# Designing a minibinder for a histidine phosphatase family protein

The target is a histidine phosphatase family protein from a Gammaproteobacteria bacterium.

Target sequence: MQIILWRHAEADDNYHRDLSRKLTPKGHKQAQTTARWLRKYLPDDYVLVSSEASRAKQTAQYLAKPLIDARFNPGSRATHVESALKSLLDKHARPIVLVAHQPFLGQVASLFVRSDSMSQPVKKSGVYWLKSRGDSWYYKAILPPNLMKS

Starting binder sequence: GIQKVGADPSIDEMLKIAKEHQKKVLKNPKKYNPEERTIEFTFNSSGDMEDFSDKVQKEVIAKIAEMEFVDDKYILRITMKKDRAELAKAFASQ

A model of the two together, with the target as the first chain:
Amino acid sequence: MQIILWRHAEADDNYHRDLSRKLTPKGHKQAQTTARWLRKYLPDDYVLVSSEASRAKQTAQYLAKPLIDARFNPGSRATHVESALKSLLDKHARPIVLVAHQPFLGQVASLFVRSDSMSQPVKKSGVYWLKSRGDSWYYKAILPPNLMKS
Amino acid sequence: GIQKVGADPSIDEMLKIAKEHQKKVLKNPKKYNPEERTIEFTFNSSGDMEDFSDKVQKEVIAKIAEMEFVDDKYILRITMKKDRAELAKAFASQ
């Protein structure tokens, strides 16, 4: 089974309403780069999920139309996000691509891999790509968008 | 109890507070229990919380313990490494 945790691309700070902040021109380019790279390597049957934040939805839409799920909104507790992802894996029995927010994406990745270290950061529009082996999970890739070849 | 820092300080000021606390903990590790090693920061936006968390992970080797969204505020709790042995172990795992 696979989980792809995709940090939303760069967003502006121009709005008082946090969830309505939109991608910058650079953010749009970052999201396009990551989406193009993901299309080359994702299995065909993935489920795409985004938080309610505009910046996450805009990022995800470069790949496909996402399912929207408030359990992945900014400020969510990492253990709650982990539980929500496990529920989606059980329900869909398909690879999950989640577009959401730091710092909980790094914490969630560490919870799945059962790492002793601090969560490794990814840059905006970067991914943690997790793959299962039996009952264990491991990092298949941790990549920023500038290392993704088009 | 847990030291609390509201939303008035800038991100750079919050980083200075975290760095100074990590230094204090490392100078006298036995003085600080887990709560005394933890600082709670409050943010008006998730963008500020994200920017702080990116910087604190790079510049202050502290664990992000918890996050909450309560009353339209974003709360981030970070816990300093208890001693130089724990700090060295964290570096070796990166």

All structures and binding outcomes described here are computational predictions, not measurements.

## Helix 2 and strand 4

Q: What happens with arginine in place of Met49 and leucine in place of Ser53, both in the binder's helix 2?

A: Predicted affinity is far lower, so the starting design remains the incumbent, the best so far. Originally, Met49 only grazes target Gly75 and Pro103, while Ser53 rests against Pro103. The mutant cannot be placed reliably on the target. Added charge or bulk may disrupt this close approach, but neither mutation can be singled out.

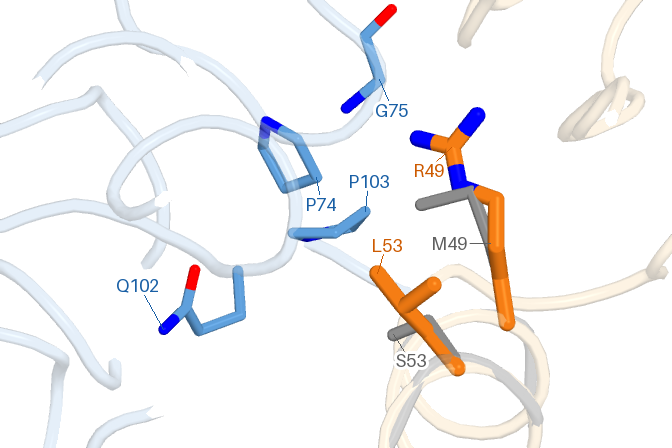
Arginine at 49 and leucine at 53, overlaid on the earlier pose near target Gly75 and Pro103, with old side chains gray, new ones orange and target residues blue. Each close-up shows one of several predicted models, with close polar atoms joined by dashes; the description keeps to bonds found in a majority of the models.

Q: What about aspartate in place of Glu50, in the same helix?

A: The incumbent stays, because predicted affinity is lower. Glu50 forms a salt bridge with target Arg7 and a hydrogen bond to target His8. Aspartate keeps the bridge but loses the hydrogen bond, while binder Ile64 gains packing on target Gln107. With the charge unchanged, the shorter reach is the likely cost.

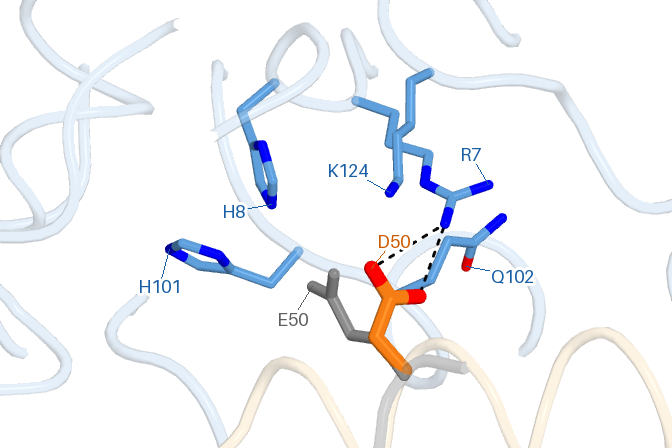
Aspartate in place of Glu50, with target Arg7, His8 and Gln102.

Q: How does the binder fare with tyrosine in place of Leu76, in strand 4?

A: This design has lower predicted affinity and is set aside. Leucine hardly reaches target Pro103, whereas tyrosine packs against it. However, binder Ile64 loses both its own packing on Pro103 and its backbone hydrogen bond to target Gln107. The larger ring seems to gain its contact by displacing a neighbor.

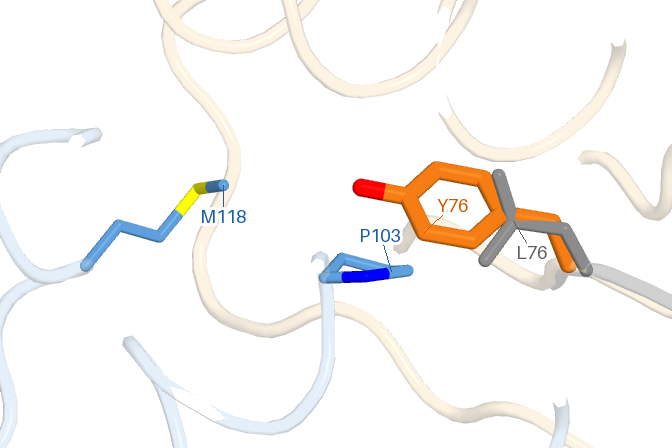
Tyrosine in place of Leu76, with target Pro103 and Met118.

## Strand 3 and the neighboring helix

Q: What follows from serine in place of Asn33, in a binder loop, and aspartate in place of Glu66, in strand 3?

A: Predicted affinity is higher, and this design becomes the incumbent. Position 33 has no lasting target contact either way. Glu66 has none either, but Asp66 forms a salt bridge with target Arg77, and binder Ile64 adds packing on target Gln107. The binder's own Arg77 also comes near the target's Arg77, a potential repulsion. The new bridge plausibly helps, though the mutations are not tested separately.

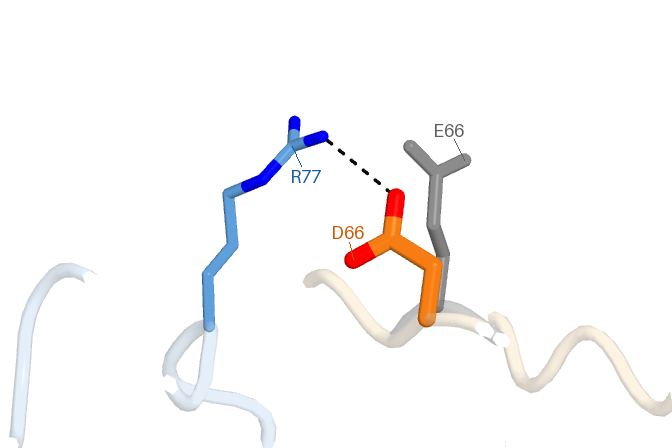
Aspartate in place of Glu66, with target Arg77.

Q: And serine in place of Met67, the next residue along strand 3?

A: Serine gives higher predicted affinity and is carried forward. Methionine lies against target Gly75, Pro103 and Phe104; serine trades that packing for a hydrogen bond to the backbone of target Ser76. Binder Glu68 loses its salt bridge to target Arg77 but gains a backbone-to-backbone hydrogen bond with Gly75, and the backbone of binder Ala65 bonds to target Gln107. A smaller side chain may let the strand settle closer.

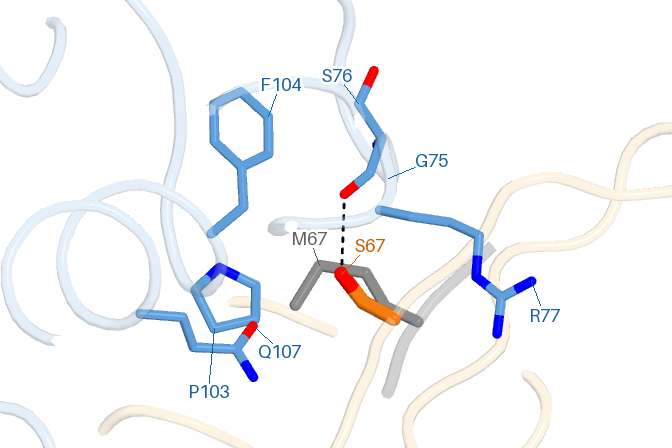
Serine in place of Met67, with target Gly75, Ser76, Pro103 and Phe104.

Q: What is the effect of tyrosine in place of Ser53 and lysine in place of Asp54, in helix 2?

A: Predicted affinity is much lower, and both mutations are dropped. In the incumbent, Ser53 contacts target Pro103 and Asp54 pairs with target Arg7. No dependable pose emerges for the mutant. Tyrosine could crowd the proline and lysine could repel the arginine, but their contributions cannot be separated.

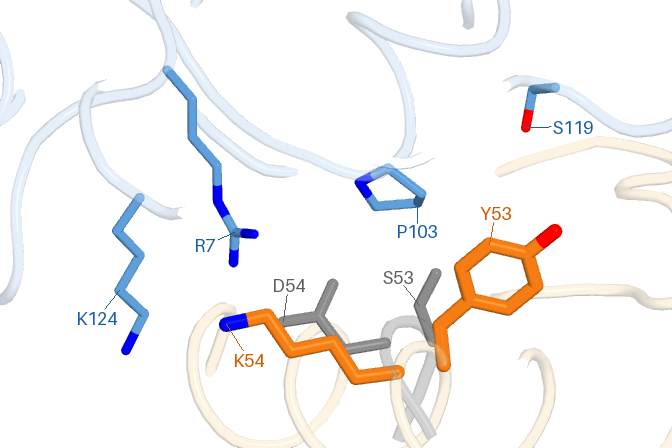
Tyrosine at 53 and lysine at 54, overlaid on the earlier pose near target Arg7 and Pro103.

Q: What comes of glycine in place of Asp48, in helix 2, with alanine in place of Ser67?

A: Predicted affinity is about the same, so the incumbent stands. Asp48 packs against target Tyr15, which glycine only brushes. Alanine cannot make serine's hydrogen bond to target Ser76, and binder Ala65 loses its bond to target Gln107. These contacts appear dispensable, suggesting that small size matters more at 67 than the hydroxyl group does.

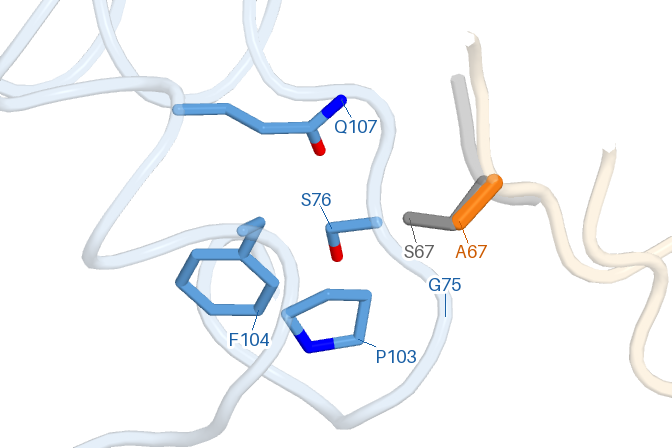
Alanine in place of Ser67, with target Gly75, Ser76 and Pro103.

## Near target Met118 and Gly75

Q: What happens with phenylalanine in place of Lys81, in a binder loop, and glutamine in place of Arg84, in helix 3?

A: The pair yields higher predicted affinity, making a new incumbent. Lys81 scarcely meets target Met118, whereas phenylalanine packs on it, a natural match of aromatic ring and nonpolar side chain. Position 84 makes no persistent target contact before or after. Binder Asp51 gains packing on target Tyr15, and binder Glu68 recovers its bridge to target Arg77. Binder Glu50 loses its bond to target His8, so that bond seems not to be essential. Phe81 is a plausible contributor, but is not tested alone.

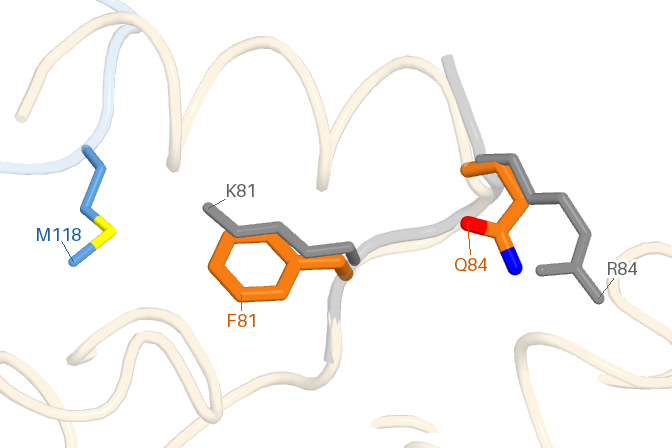
Phenylalanine at 81 and glutamine at 84, with target Met118.

Q: What does histidine in place of Phe69, in strand 3, do?

A: It leaves predicted affinity essentially unchanged and is not adopted. Both residues form a backbone-to-backbone hydrogen bond with target Gly75. That bond does not use the side chain, which probably explains why either ring serves.

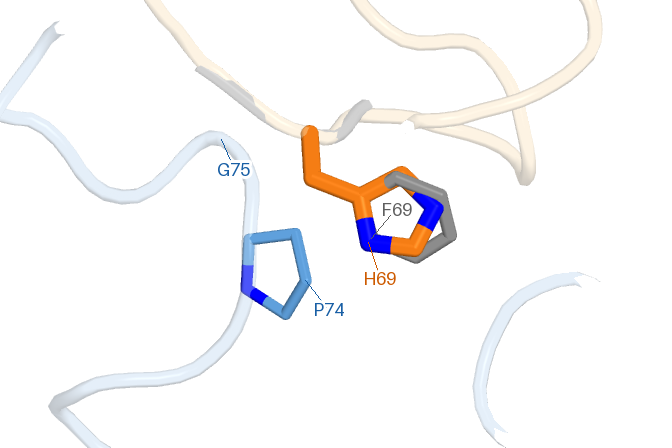
Histidine in place of Phe69, with target Pro74 and Gly75.

## Around target Asp18

Q: How about aspartate in place of Gly47, in helix 2, and arginine in place of Tyr74, in strand 4?

A: The incumbent holds, as predicted affinity is far lower. Gly47 only skims target Tyr15 and Arg21, while Asp47 forms a salt bridge with Arg21. Tyr74 hydrogen-bonds to target Asp18 and packs on Asp18, Pro74 and Gly75; arginine packs on and bridges to Asp18 but leaves the other two. Binder Ser46 also loses its backbone bond to Asp18, its bond to target Arg55 and its packing on Pro74. The new charge pairs apparently cannot replace this close-fitting network.

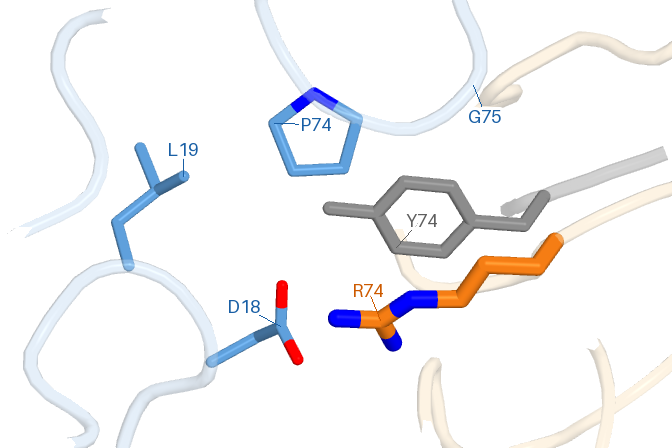
Arginine in place of Tyr74, with target Asp18, Pro74 and Gly75.

Q: What results from glutamate in place of Ser46, in helix 2, and asparagine in place of Asp66?

A: Much lower predicted affinity results, and neither mutation is kept. Ser46 hydrogen-bonds to target Asp18 and Arg55. Glutamate forms salt bridges with target Arg21 and Arg55, but gives up the hydrogen bonds to Asp18 and brings a like charge beside it. Neutral Asn66 loses the bridge to target Arg77. Farther along helix 2, binder Asp51 and Ser53 stop packing on target Tyr15 and Pro103, hinting that the helix shifts. Either mutation could be responsible.

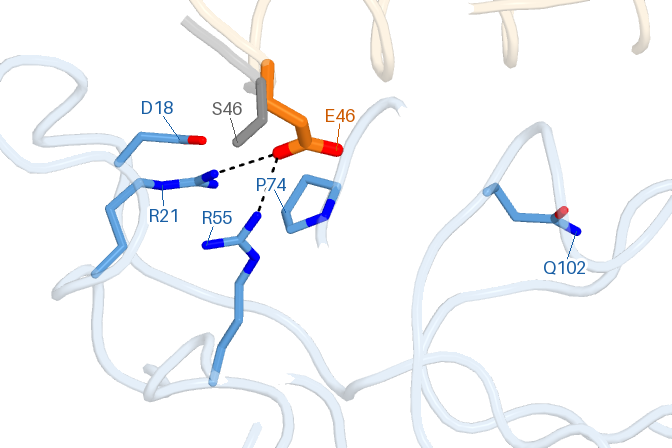
Glutamate in place of Ser46, with target Asp18, Arg21 and Arg55.

## Strand 3 and its surroundings

Q: What happens with asparagine in place of Ser67 and lysine in place of Ser93, in helix 3?

A: There is no clear change in predicted affinity, and the incumbent remains. Asparagine keeps the bond to the backbone of target Ser76 and adds packing on target Gly75 and Pro103. Lys93 hydrogen-bonds to target Ser117, where the incumbent's serine has no stable contact. Binder Glu68, however, loses its bond to Gly75 and its bridge to target Arg77. Gains and losses may cancel.

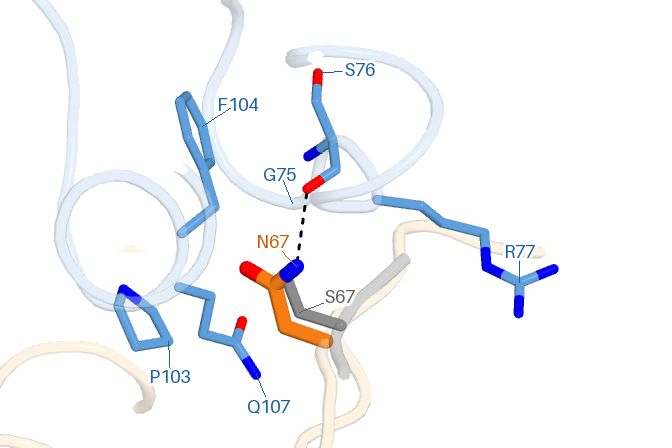
Asparagine in place of Ser67, with target Gly75, Ser76 and Pro103.

Q: And phenylalanine in place of Asp51, in helix 2, with serine in place of Ile64, in strand 3?

A: Predicted affinity is lower, so both are discarded. Asp51 packs against and hydrogen-bonds to target Tyr15, whereas phenylalanine finds no regular partner. Ile64 packs on target Pro103 and Gln107 and bonds to Gln107 through its backbone; serine retains only fleeting contact with Gln107 and Met118. Binder Gln57 also loses its bonds to target Ser119. New contacts, including a backbone bond from binder Lys63 to target Met118, seem not to compensate.

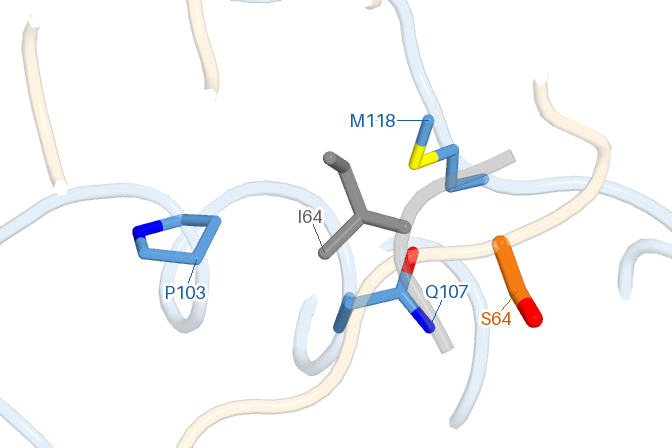
Serine in place of Ile64, with target Pro103, Gln107 and Met118.

Q: What does asparagine in place of Ser67 do on its own?

A: Predicted affinity stays about level, and serine is retained. Asparagine again keeps the bond to target Ser76 and packs on target Gly75 and Pro103. Binder Phe69 gains packing on Gly75, while binder Gln57 loses its bond to the backbone of target Ser119. The site appears to tolerate a modestly larger polar residue without rewarding it.

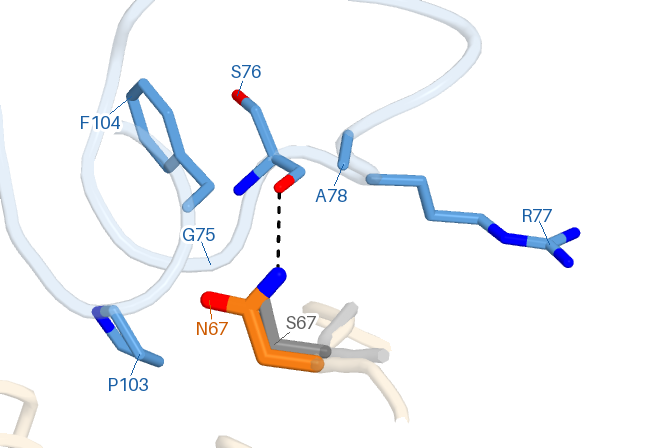
Asparagine in place of Ser67, with target Gly75, Ser76, Pro103 and Phe104.

Q: What follows from leucine in place of Gly47 and tyrosine in place of Ser67?

A: The design is set aside with far lower predicted affinity. Unlike glycine, Leu47 packs on target Ala11, Asp13, Arg21 and Arg55. Tyr67 exchanges the bond to target Ser76 for bonds to Ala78 and Gln107, and packs broadly, including on Pro103 and Phe104. Yet binder Ser45, Asp48 and Asp51 lose packing or hydrogen bonding with target Tyr15, and Asp48 approaches the like charge of target Asp13. Bulk at either position may push the binder out of alignment.

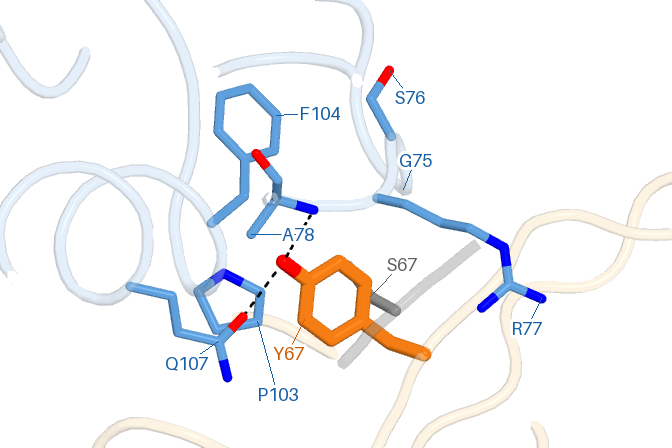
Tyrosine in place of Ser67, with target Ser76, Ala78, Pro103, Phe104 and Gln107.

## The whole interface

The best design overall carries Ser33, Asp66, Ser67, Phe81 and Gln84. Its predicted affinity is far higher than that of the starting design, and its interface is modelled with confidence.

Final binder sequence: GIQKVGADPSIDEMLKIAKEHQKKVLKNPKKYSPEERTIEFTFNSSGDMEDFSDKVQKEVIAKIADSEFVDDKYILRITMFKDQAELAKAFASQ

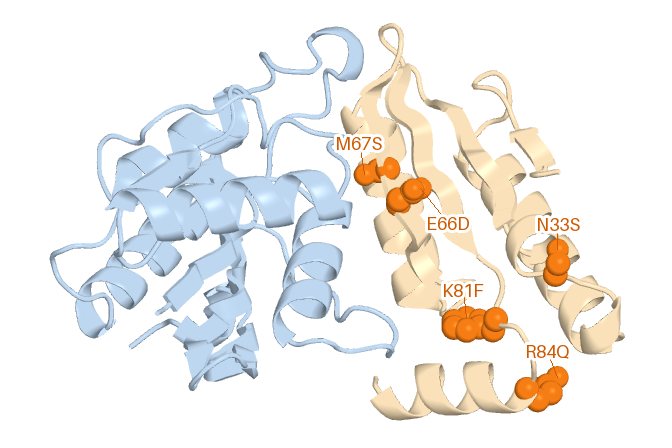
The final complex, with the target pale blue, the binder pale orange and side chains that differ from the start as orange spheres.

## What this target wants from a binder

Around target Asp18, Arg55 and Pro74, the predictions favor a small hydrogen-bonding residue at binder position 46, glycine at 47 and tyrosine at 74. Along helix 2, they favor Asp51 against target Tyr15, a small residue at 53 beside target Pro103, and acidic residues toward target Arg7, with glutamate preferred at 50 and aspartate retained at 54.

On strand 3, they favor nonpolar Ile64 against target Pro103 and Gln107, Asp66 facing target Arg77, and a compact residue at 67, which appears to let binder positions 68 and 69 form backbone bonds with target Gly75. The best design also sets an aromatic ring at 81 against target Met118. Many of these preferences come from paired mutations and remain tentative.

The predictions argue against bulk at binder positions 47, 53, 67 and 76, positive charge facing target Arg7, and negative charge beside target Asp18. Extra packing or a new salt bridge does not appear to pay when it dislodges the contacts around it.